# Side-chain swaps in a nanobody against a Blumeria CmcJ-like methyltransferase

The target was a CmcJ-like methyltransferase from Blumeria, or possibly one domain of it: MAAALTSTFYFMKKDPLHLVEKPYELNYEPQVGQPRTNMTISPVKDLSVTDIRNSKSKYSFEKNGFEVVNIDSPLTHAEYDDETKVIEVYFSKVAEVLKKFLGAERVQVFDYMVCSREMLHVPDVRADTTPQQTRKLIERMNFNEAETLLKKRHQYINVWKPLRGPVEEWPLALCDPSSVEKSDYIARDYVEVDSYIETYHLYQRPSQKWYYLSNQTEQEAWVFLQSDSKPDSKMGVPHCSIPVRQNREHKGMLRESIEVRVLAFYDEEQT

The starting binder was a 113-residue nanobody: QVQLQESGGGLVQPGGSLRLSCAASGTDIEYTHFGWYRQAPGKERELVASIKFYGRTRYAESVEGRFTISRDNVKNTLYLQMNSLKPEDTAMYYCRDFNSSSWGQGTQVTVSS

This is the structural model for those sequences.
């Protein structure tokens, strides 16, 4: 029975205020009397997380919205600090791998984040886009081609991998969207001074099934869905980093990871 | 398609300041990853500052604390504020749209006494 651990997850708390005021978080100093957020995030302790290390073949992008894919790093560990090389070399590698993996006509890598883990907080459970936000991204990033691209089936996909492994703390946990009620996905605005994005936070429900990959290496990447334009498709895969109870005497390396975000486009409309 | 036009370069004394502008068309700077590069004579072009989708910024170590990248989404214009300029900042400065891999034509910055 060593195929699971327990951890604490941080979910949005139900609040009657959200019946009349959309959830939001401001990333700037609010005006007098305006709260920085109207959301409450609450811990849920002792949630079970299934380790798929010895059962990876049971999970697929088509079935679960997530899959472990091998990506040989085209850069040395130190080169991931060079933004030009990440954009010119790593983006190209990810696009190549994903185009073959998905059978997509086109893959557009549009964002990335390199994290060197010094934070003491667990990120909130979320999905990174809504269908409306994904359409907005396609329109704004593809200015002259937007009308054509929006008529095609499209997906927003994340690719997450360690920069060095094995991952001993703060692994990424993923929830199977088929185990999540659509009503538990709560749209919220993350508001900057001159822009905003719409993402999901989640209410917790005991039926939600969580997964992680123990001792994840720098060649093993999570590929997971955040939106799909096909009718009746899966919702975005909820995810967050979780604290793993490890040897407290461990003076190991900080978890370092790279996440890229991509838009995938397919030939002609799907049925 | 994407067109980028830099301006604001010139001759300045050490310790001085300049503000570079990059006017963009055919793209939406709010939703695009942009960078400022520079190329000194006889050297490779190097990234000095970038601003991501969502507004997160990054800087080369040689300019951190002295240069500030920003954008004006209404004017669709990218800026580089350069303070405490040094002779080693002398270079042709280029803006780049990472999404389209488009470059501007460049603007010269010369720092000399």
């Amino acid at each position: 029975m060593a195929a699971a651990l327990t951890s604490t997850f941080y979910f949005m708390k139900k609040d009657p205020l959200h019946l009349v005021e959309k959830p939001y978080e401001l990333n700037y100093e609010p005006q007098v009397g305006q709260p920085r957020t109207n959301m409450t995030i609450s811990p849920v302790k002792d949630l079970s997380v299934t380790d798929i290390r010895n059962s990876k073949s049971k999970y697929s992008f088509e079935k679960n919205g997530f899959e472990v894919v091998n990506i040989d790093s085209p850069l040395t560990h130190a080169e991931y600090d060079d933004e030009t090389k990440v954009i010119e070399v790593y983006f190209s590698k990810v696009a190549e791998v994903l185009k073959k993996f998905l059978g997509a006509e086109r893959v557009q890598v549009f964002d990335y984040m390199v994290c060197s883990r010094e934070m003491l907080h667990v990120p909130d459970v979320r999905a990174d886009t809504t269908p409306q936000q994904t359409r907005k991204l396609i329109e704004r990033m593809n200015f002259n081609e937007a009308e054509t691209l929006l008529k095609k089936r499209h997906q927003y996909i994340n690719v997450w991998k360690p920069l060095r492994g094995p991952v001993e703390e703060w692994p990424l946990a993923l929830c199977d969207p088929s185990s999540v009620e659509k009503s538990d996905y709560i749209a919220r605005d993350y508001v900057e001074v001159d822009s905003y994005i719409e993402t999901y936070h989640l209410y917790q429900r005991p039926s939600q099934k969580w997964y992680y990959l123990s001792n994840q290496t720098e060649q093993e990447a999570w590929v997971f869905l955040q939106s799909d334009s096909k009718p009746d498709s899966k919702m975005g895969v909820p995810h967050c980093s979780i604290p793993v109870r490890q040897n407290r005497e461990h003076k190991g390396m900080l978890r370092e990871s790279i996440e890229v975000r991509v838009l995938a486009f397919y030939d002609e409309e799907q049925t | 398609q994407v067109q980028l036009q830099e301006s604001g370069g010139g001759l300045v004394q050490p310790g001085g300041s300049l503000r570079l502008s990059c006017a963009a068309s055919g793209t939406d700077i709010e939703y695009t990853h942009f960078g400022w590069y520079r190329q000194a004579p006889g050297k490779e072009r190097e990234l000095v500052a970038s601003i991501k989708f969502y507004g997160r910024t990054r800087y080369a170590e040689s300019v951190e604390g002295r240069f500030t990248i920003s954008r004006d989404n209404v004017k669709n214009t990218l800026y580089l504020q350069m303070n405490s300029l040094k002779p080693e900042d002398t270079a042709m400065y280029y803006c780049r749209d990472f999404n389209s891999s488009s470059w501007g034509q460049g603007t010269q910055v010369t720092v000399s006494s």

The target site combined an acidic helical stretch (Asp81, Glu83, Glu88) bearing hydrophobic Ile87 and Phe91, a strand from Val109 to Met113, and a helix carrying Lys136, Leu137, Arg140 and Met141. Glu192, Asp194, Ser195 and Ile197 formed a further patch.

Numbering runs sequentially along each chain and follows no antibody scheme. All structures and binding outcomes here were predicted, and none was measured.

## S50T

Binder Ser50, in CDR2, hydrogen-bonded to target Glu83. Threonine came out far behind the starting design in the prediction, so the start remained the running best. No reliable bound arrangement emerged. Threonine keeps the hydroxyl, so its extra methyl group may have lacked room.

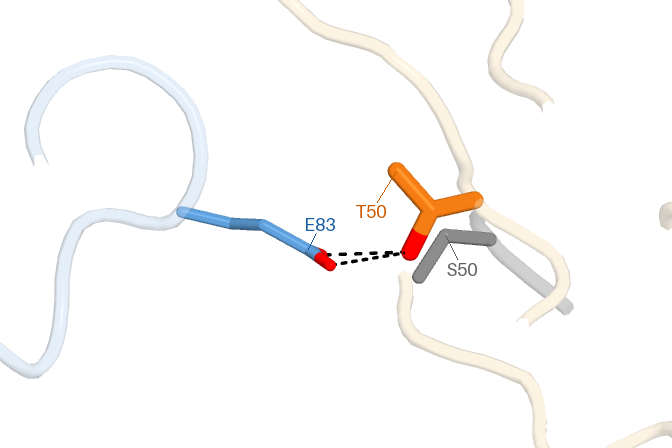
S50T beside target Glu83, with the old side chain gray, the new one orange and the target residue blue. Only one of the repeated predictions is pictured each time, with dashes for its possible hydrogen bonds; a bond that most other predictions lack is treated as absent in the text.

## N99L

In CDR3, Asn99 hydrogen-bonded to the target's Gln108 and Met141 backbone. Leucine was predicted to improve binding, and this design became the running best. Leu99 rested against target Phe110 and Met141, suggesting that covering these nonpolar residues was worth more than the lost hydrogen bonds.

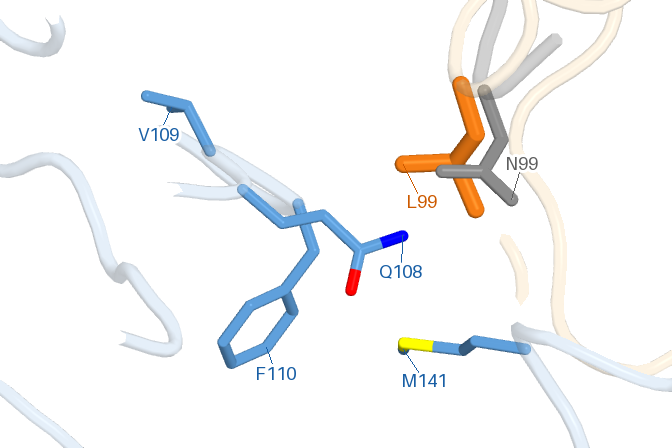
N99L with target Gln108, Val109, Phe110 and Met141.

## Y31N + Y54I + F98Y + L99F

Binder Tyr31 lay against target Lys136, Leu137 and Arg140, hydrogen-bonding to the lysine. Tyr54 touched target Ile197, Phe98 met target Ile87, and Leu99 covered target Phe110 and Met141. The design was far inferior by the score and was dropped. It could not be placed with confidence. Losing Tyr31's broad ring is one plausible cause, though no swap was isolated.

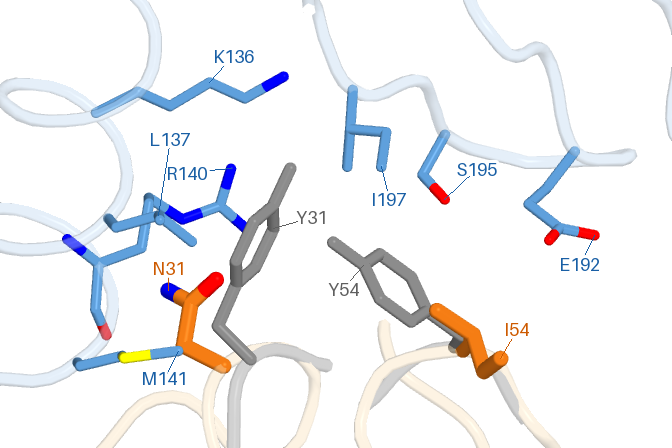
Y31N and Y54I laid onto the earlier design's pose, with target residues including Lys136, Leu137, Arg140 and Ile197.

## D28L + F53W + R96Y + F98P

Binder Asp28 and Arg96 formed salt bridges with target Arg140 and Glu88, respectively. Phe53 sat against target Asp111, Leu137 and Met141, and Phe98 against target Ile87. Together the swaps were predicted to destabilize the complex severely, and none was kept. No convincing pose remained. Tryptophan might have crowded the interface or proline distorted CDR3, and both salt bridges were ruled out as well.

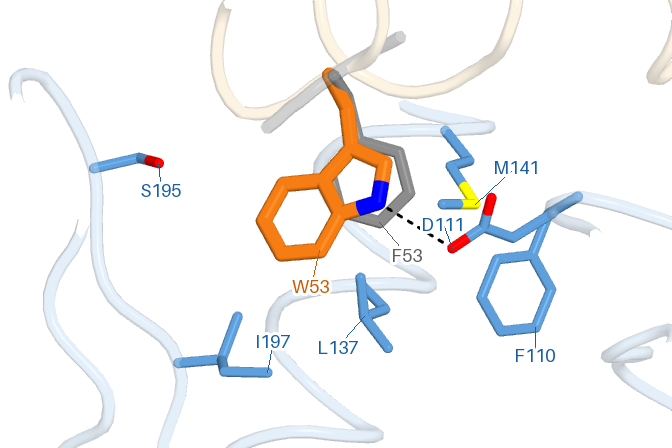
F53W among target Phe110, Asp111, Leu137, Met141, Ser195 and Ile197.

## R58K + F98M

Arg58 in CDR2 hydrogen-bonded to the target's Asp81 backbone and Tyr112, while Phe98 in CDR3 leaned on target Ile87. This pair came out far ahead in the prediction and joined N99L in the running best.

Lys58 kept only the Asp81 bond, and Met98 reached target Glu83 as well as Ile87. Among other shifts, binder Leu99 traded target Met141 for Phe91, and binder Tyr31 picked up Met141. Flexible methionine may have let CDR3 settle more snugly, but the credit cannot be divided between the swaps.

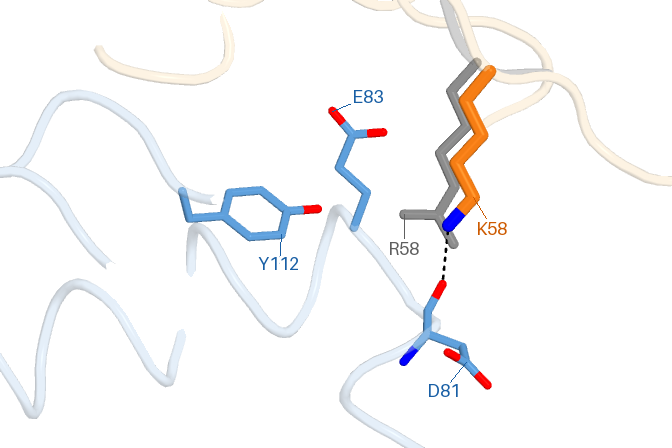
R58K with target Asp81, Glu83 and Tyr112.

## G26N + E30D

In CDR1, Gly26 grazed target Phe143, and Glu30 formed a salt bridge with target Arg140 while lying near the target's similarly charged Asp194. The swaps were predicted to be harmless but brought no gain, leaving the running best unchanged. Asn26 still only brushed Phe143, and the shorter Asp30 held no consistent contact. Losing an attraction and a repulsion together may have evened out.

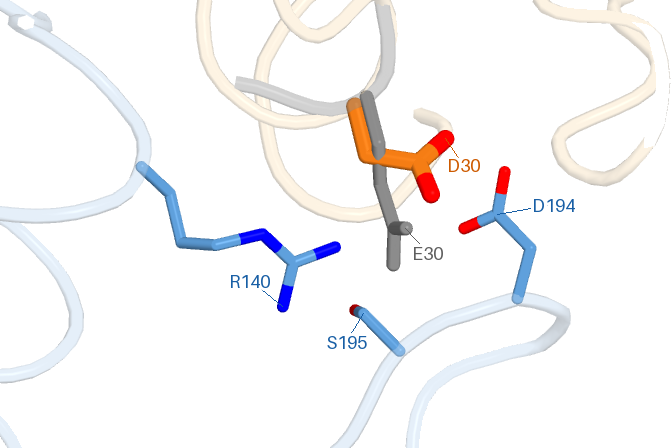
E30D with target Arg140, Asp194 and Ser195.

## R96G

Binder Arg96 paired its positive charge with target Glu88. Glycine was predicted to impair binding and was not adopted. Gly96 made no lasting contact, although binder Arg56 now reached the target's Tyr112 backbone and Met113. The missing salt bridge probably explained the cost, perhaps along with a looser CDR3 backbone.

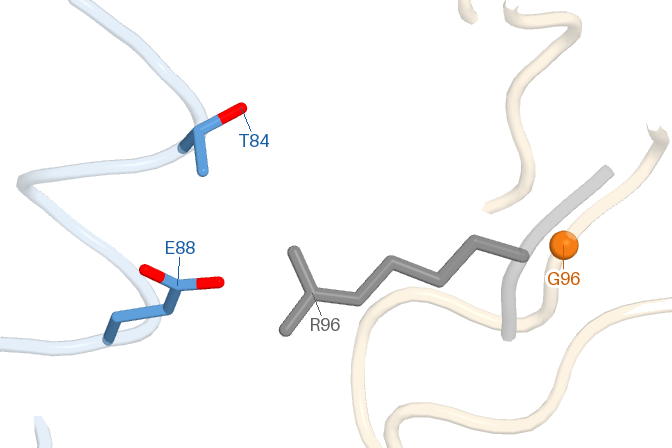
R96G with target Thr84 and Glu88.

## E30Y + L99I

Binder Glu30 bridged to target Arg140, and Leu99 nestled against target Phe91 and Phe110. By the score, this design was inferior to the running best and was set aside. Tyr30 hydrogen-bonded to target Glu192 and touched Ser195, but Ile99 only skimmed the hydrophobic patch. Isoleucine branches closer to the backbone and may have fitted less well, though the tyrosine could also have contributed.

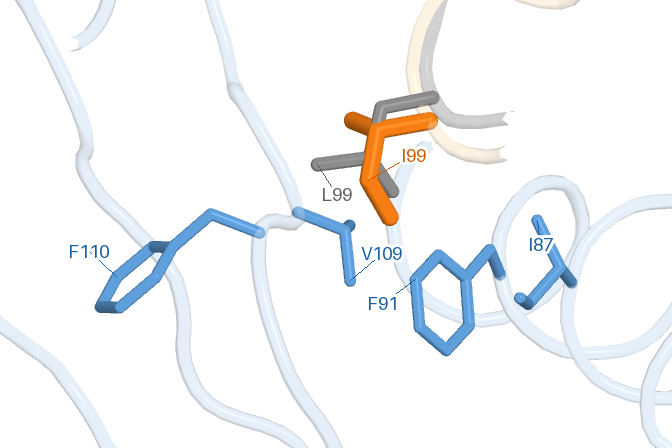
L99I with target Ile87, Phe91, Val109 and Phe110.

## K58D

Binder Lys58 donated a hydrogen bond to the target's Asp81 backbone. Reversing its charge left the prediction about level, and lysine stayed. Asp58 lost that bond and sat near the target's negative Glu83, while binder His33 gained packing against target Asp111. Such tolerance suggests that the lysine's bond contributed little.

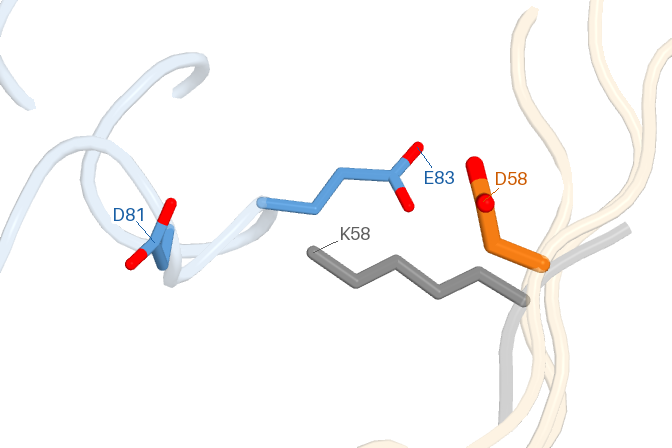
K58D with target Asp81 and Glu83.

## G26A

Binder Gly26 made only glancing contact with target Phe143. Alanine was predicted to make no real difference and was not carried forward. Its contact was just as faint, as might be expected at the rim of an interface.

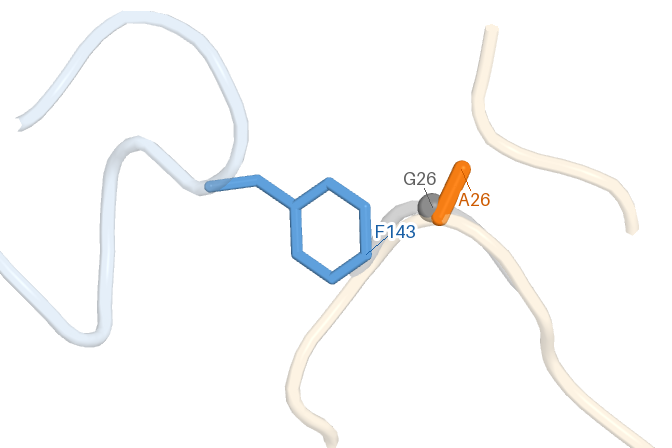
G26A beside target Phe143.

## Y31D + Y54H + R56F + M98L

Binder Tyr31 engaged the target helix from Lys136 to Met141, and Tyr54 lay on target Glu192 and Ile197. Arg56 grazed target Met113, while Met98 contacted target Glu83 and Ile87. The combination was predicted to be very harmful and was discarded. With no trustworthy pose, the cause stayed uncertain. Both designs that replaced Tyr31 with a small polar residue fared badly, but both also altered binder positions 54 and 98.

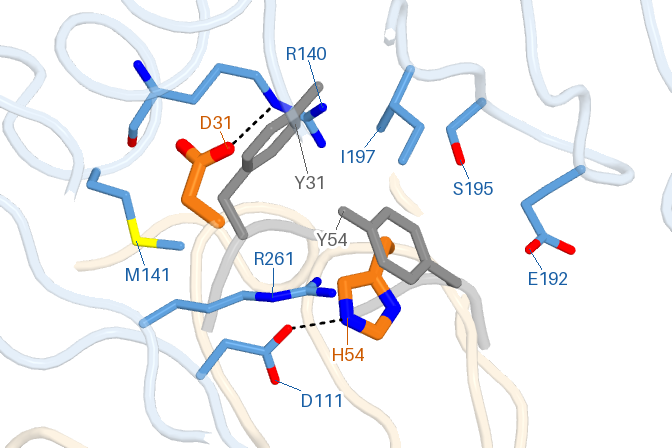
Y31D and Y54H with target residues including Arg140, Met141, Glu192 and Ile197.

## G26F + T27F

Gly26 and Thr27 in CDR1 each lightly brushed target Phe143. With two phenylalanines, the design came out behind in the prediction, and the running best stood. Neither ring made more than slight contact with Phe143, while binder Glu30 gained a hydrogen bond to target Ser195. These contacts did not explain the decline.

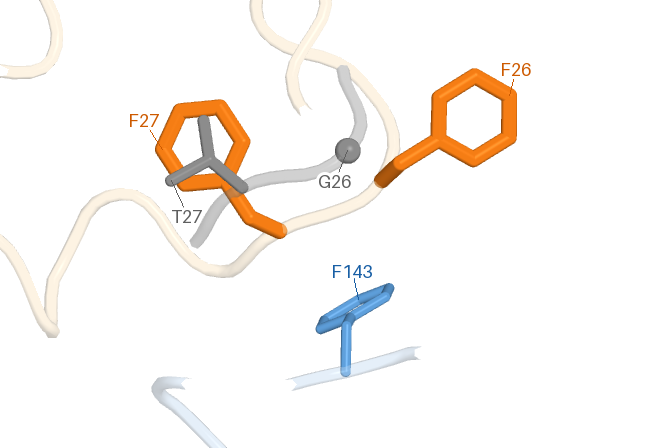
G26F and T27F beside target Phe143.

## E30Q

Binder Glu30 sat near two target charges, attracted by Arg140 and repelled by Asp194. Glutamine was comparable by the score, so glutamate remained. Gln30 hydrogen-bonded to Arg140, suggesting that a neutral polar contact could stand in for the salt bridge.

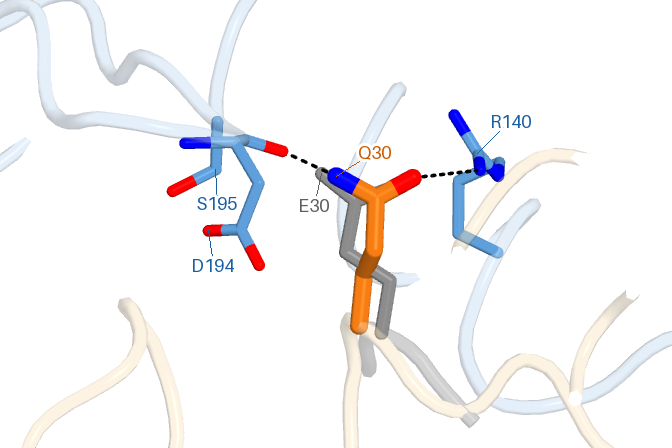
E30Q with target Arg140, Asp194 and Ser195.

## D28L

Binder Asp28 formed a salt bridge with target Arg140 and touched Phe143. Predicted binding hardly changed with leucine, and the swap was not retained. Leu28 lay against Arg140, and binder Glu30 also lost its bridge to that arginine. Nonpolar packing may have compensated. This result also made D28L an unlikely sole cause of the earlier setback that included it.

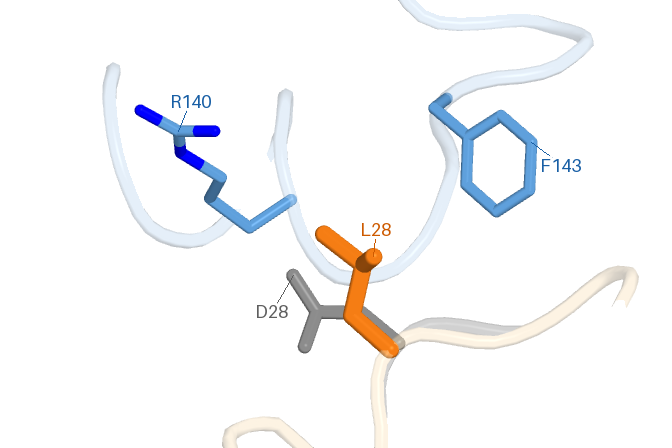
D28L with target Arg140 and Phe143.

## H33I + F34M + K52R + Y54A

Binder His33 touched target Ile87 and Tyr112 and hydrogen-bonded to the target's Asp111 and Phe110 backbone. Binder Phe34 had no persistent target contact, Lys52 bonded to the target's Tyr112 backbone, and Tyr54 covered target Glu192 and Ile197. These swaps were predicted to stabilize the complex, giving a new running best.

Ile33 kept the packing without the hydrogen bonds. Arg52 retained the backbone bond, added packing and another hydrogen bond with Tyr112, and formed a salt bridge with target Glu83. Met34 still had no regular partner on the target, and Ala54 touched only Glu192. Arginine's broad charged head, able to engage several partners, plausibly helped, although no swap was tested alone.

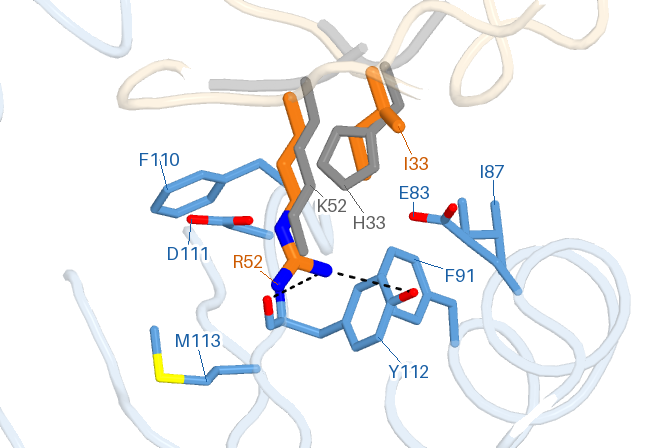
H33I and K52R with target residues including Glu83, Ile87, Asp111 and Tyr112.

## The resulting design

The overall best carried H33I + F34M + K52R + Y54A + R58K + F98M + N99L. It was far superior to the start by the score, with a confidently modelled interface.

Its sequence was: QVQLQESGGGLVQPGGSLRLSCAASGTDIEYTIMGWYRQAPGKERELVASIRFAGRTKYAESVEGRFTISRDNVKNTLYLQMNSLKPEDTAMYYCRDMLSSSWGQGTQVTVSS

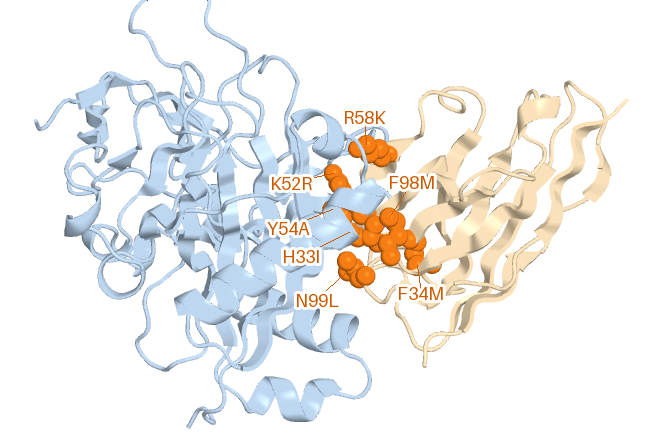
The whole final complex, with the target pale blue, the binder pale orange and side chains that differ from the start as orange spheres.

## What this target wants from a binder

The predictions favored hydrophobic side chains against target Ile87, Phe91 and Phe110. Leucine at binder position 99 had the most direct support, while Met98 and Ile33 arrived within beneficial combinations. The neighboring acidic surface suited charged and polar partners: binder Arg96 for target Glu88, and binder Ser50 and Arg52 for target Glu83. The binder's aromatic Tyr31 and Phe53 covered target Leu137 and Met141 and appeared worth keeping, though they were only changed alongside other residues.

Binder positions 28, 30 and 58 tolerated changes of charge, and position 26 accepted alanine or asparagine. The predictions disfavored threonine at 50, glycine at 96 and paired phenylalanines at 26 and 27. They also argued, less directly, against isoleucine at 99 and against combinations that disturbed Tyr31 or Phe53 together with CDR3.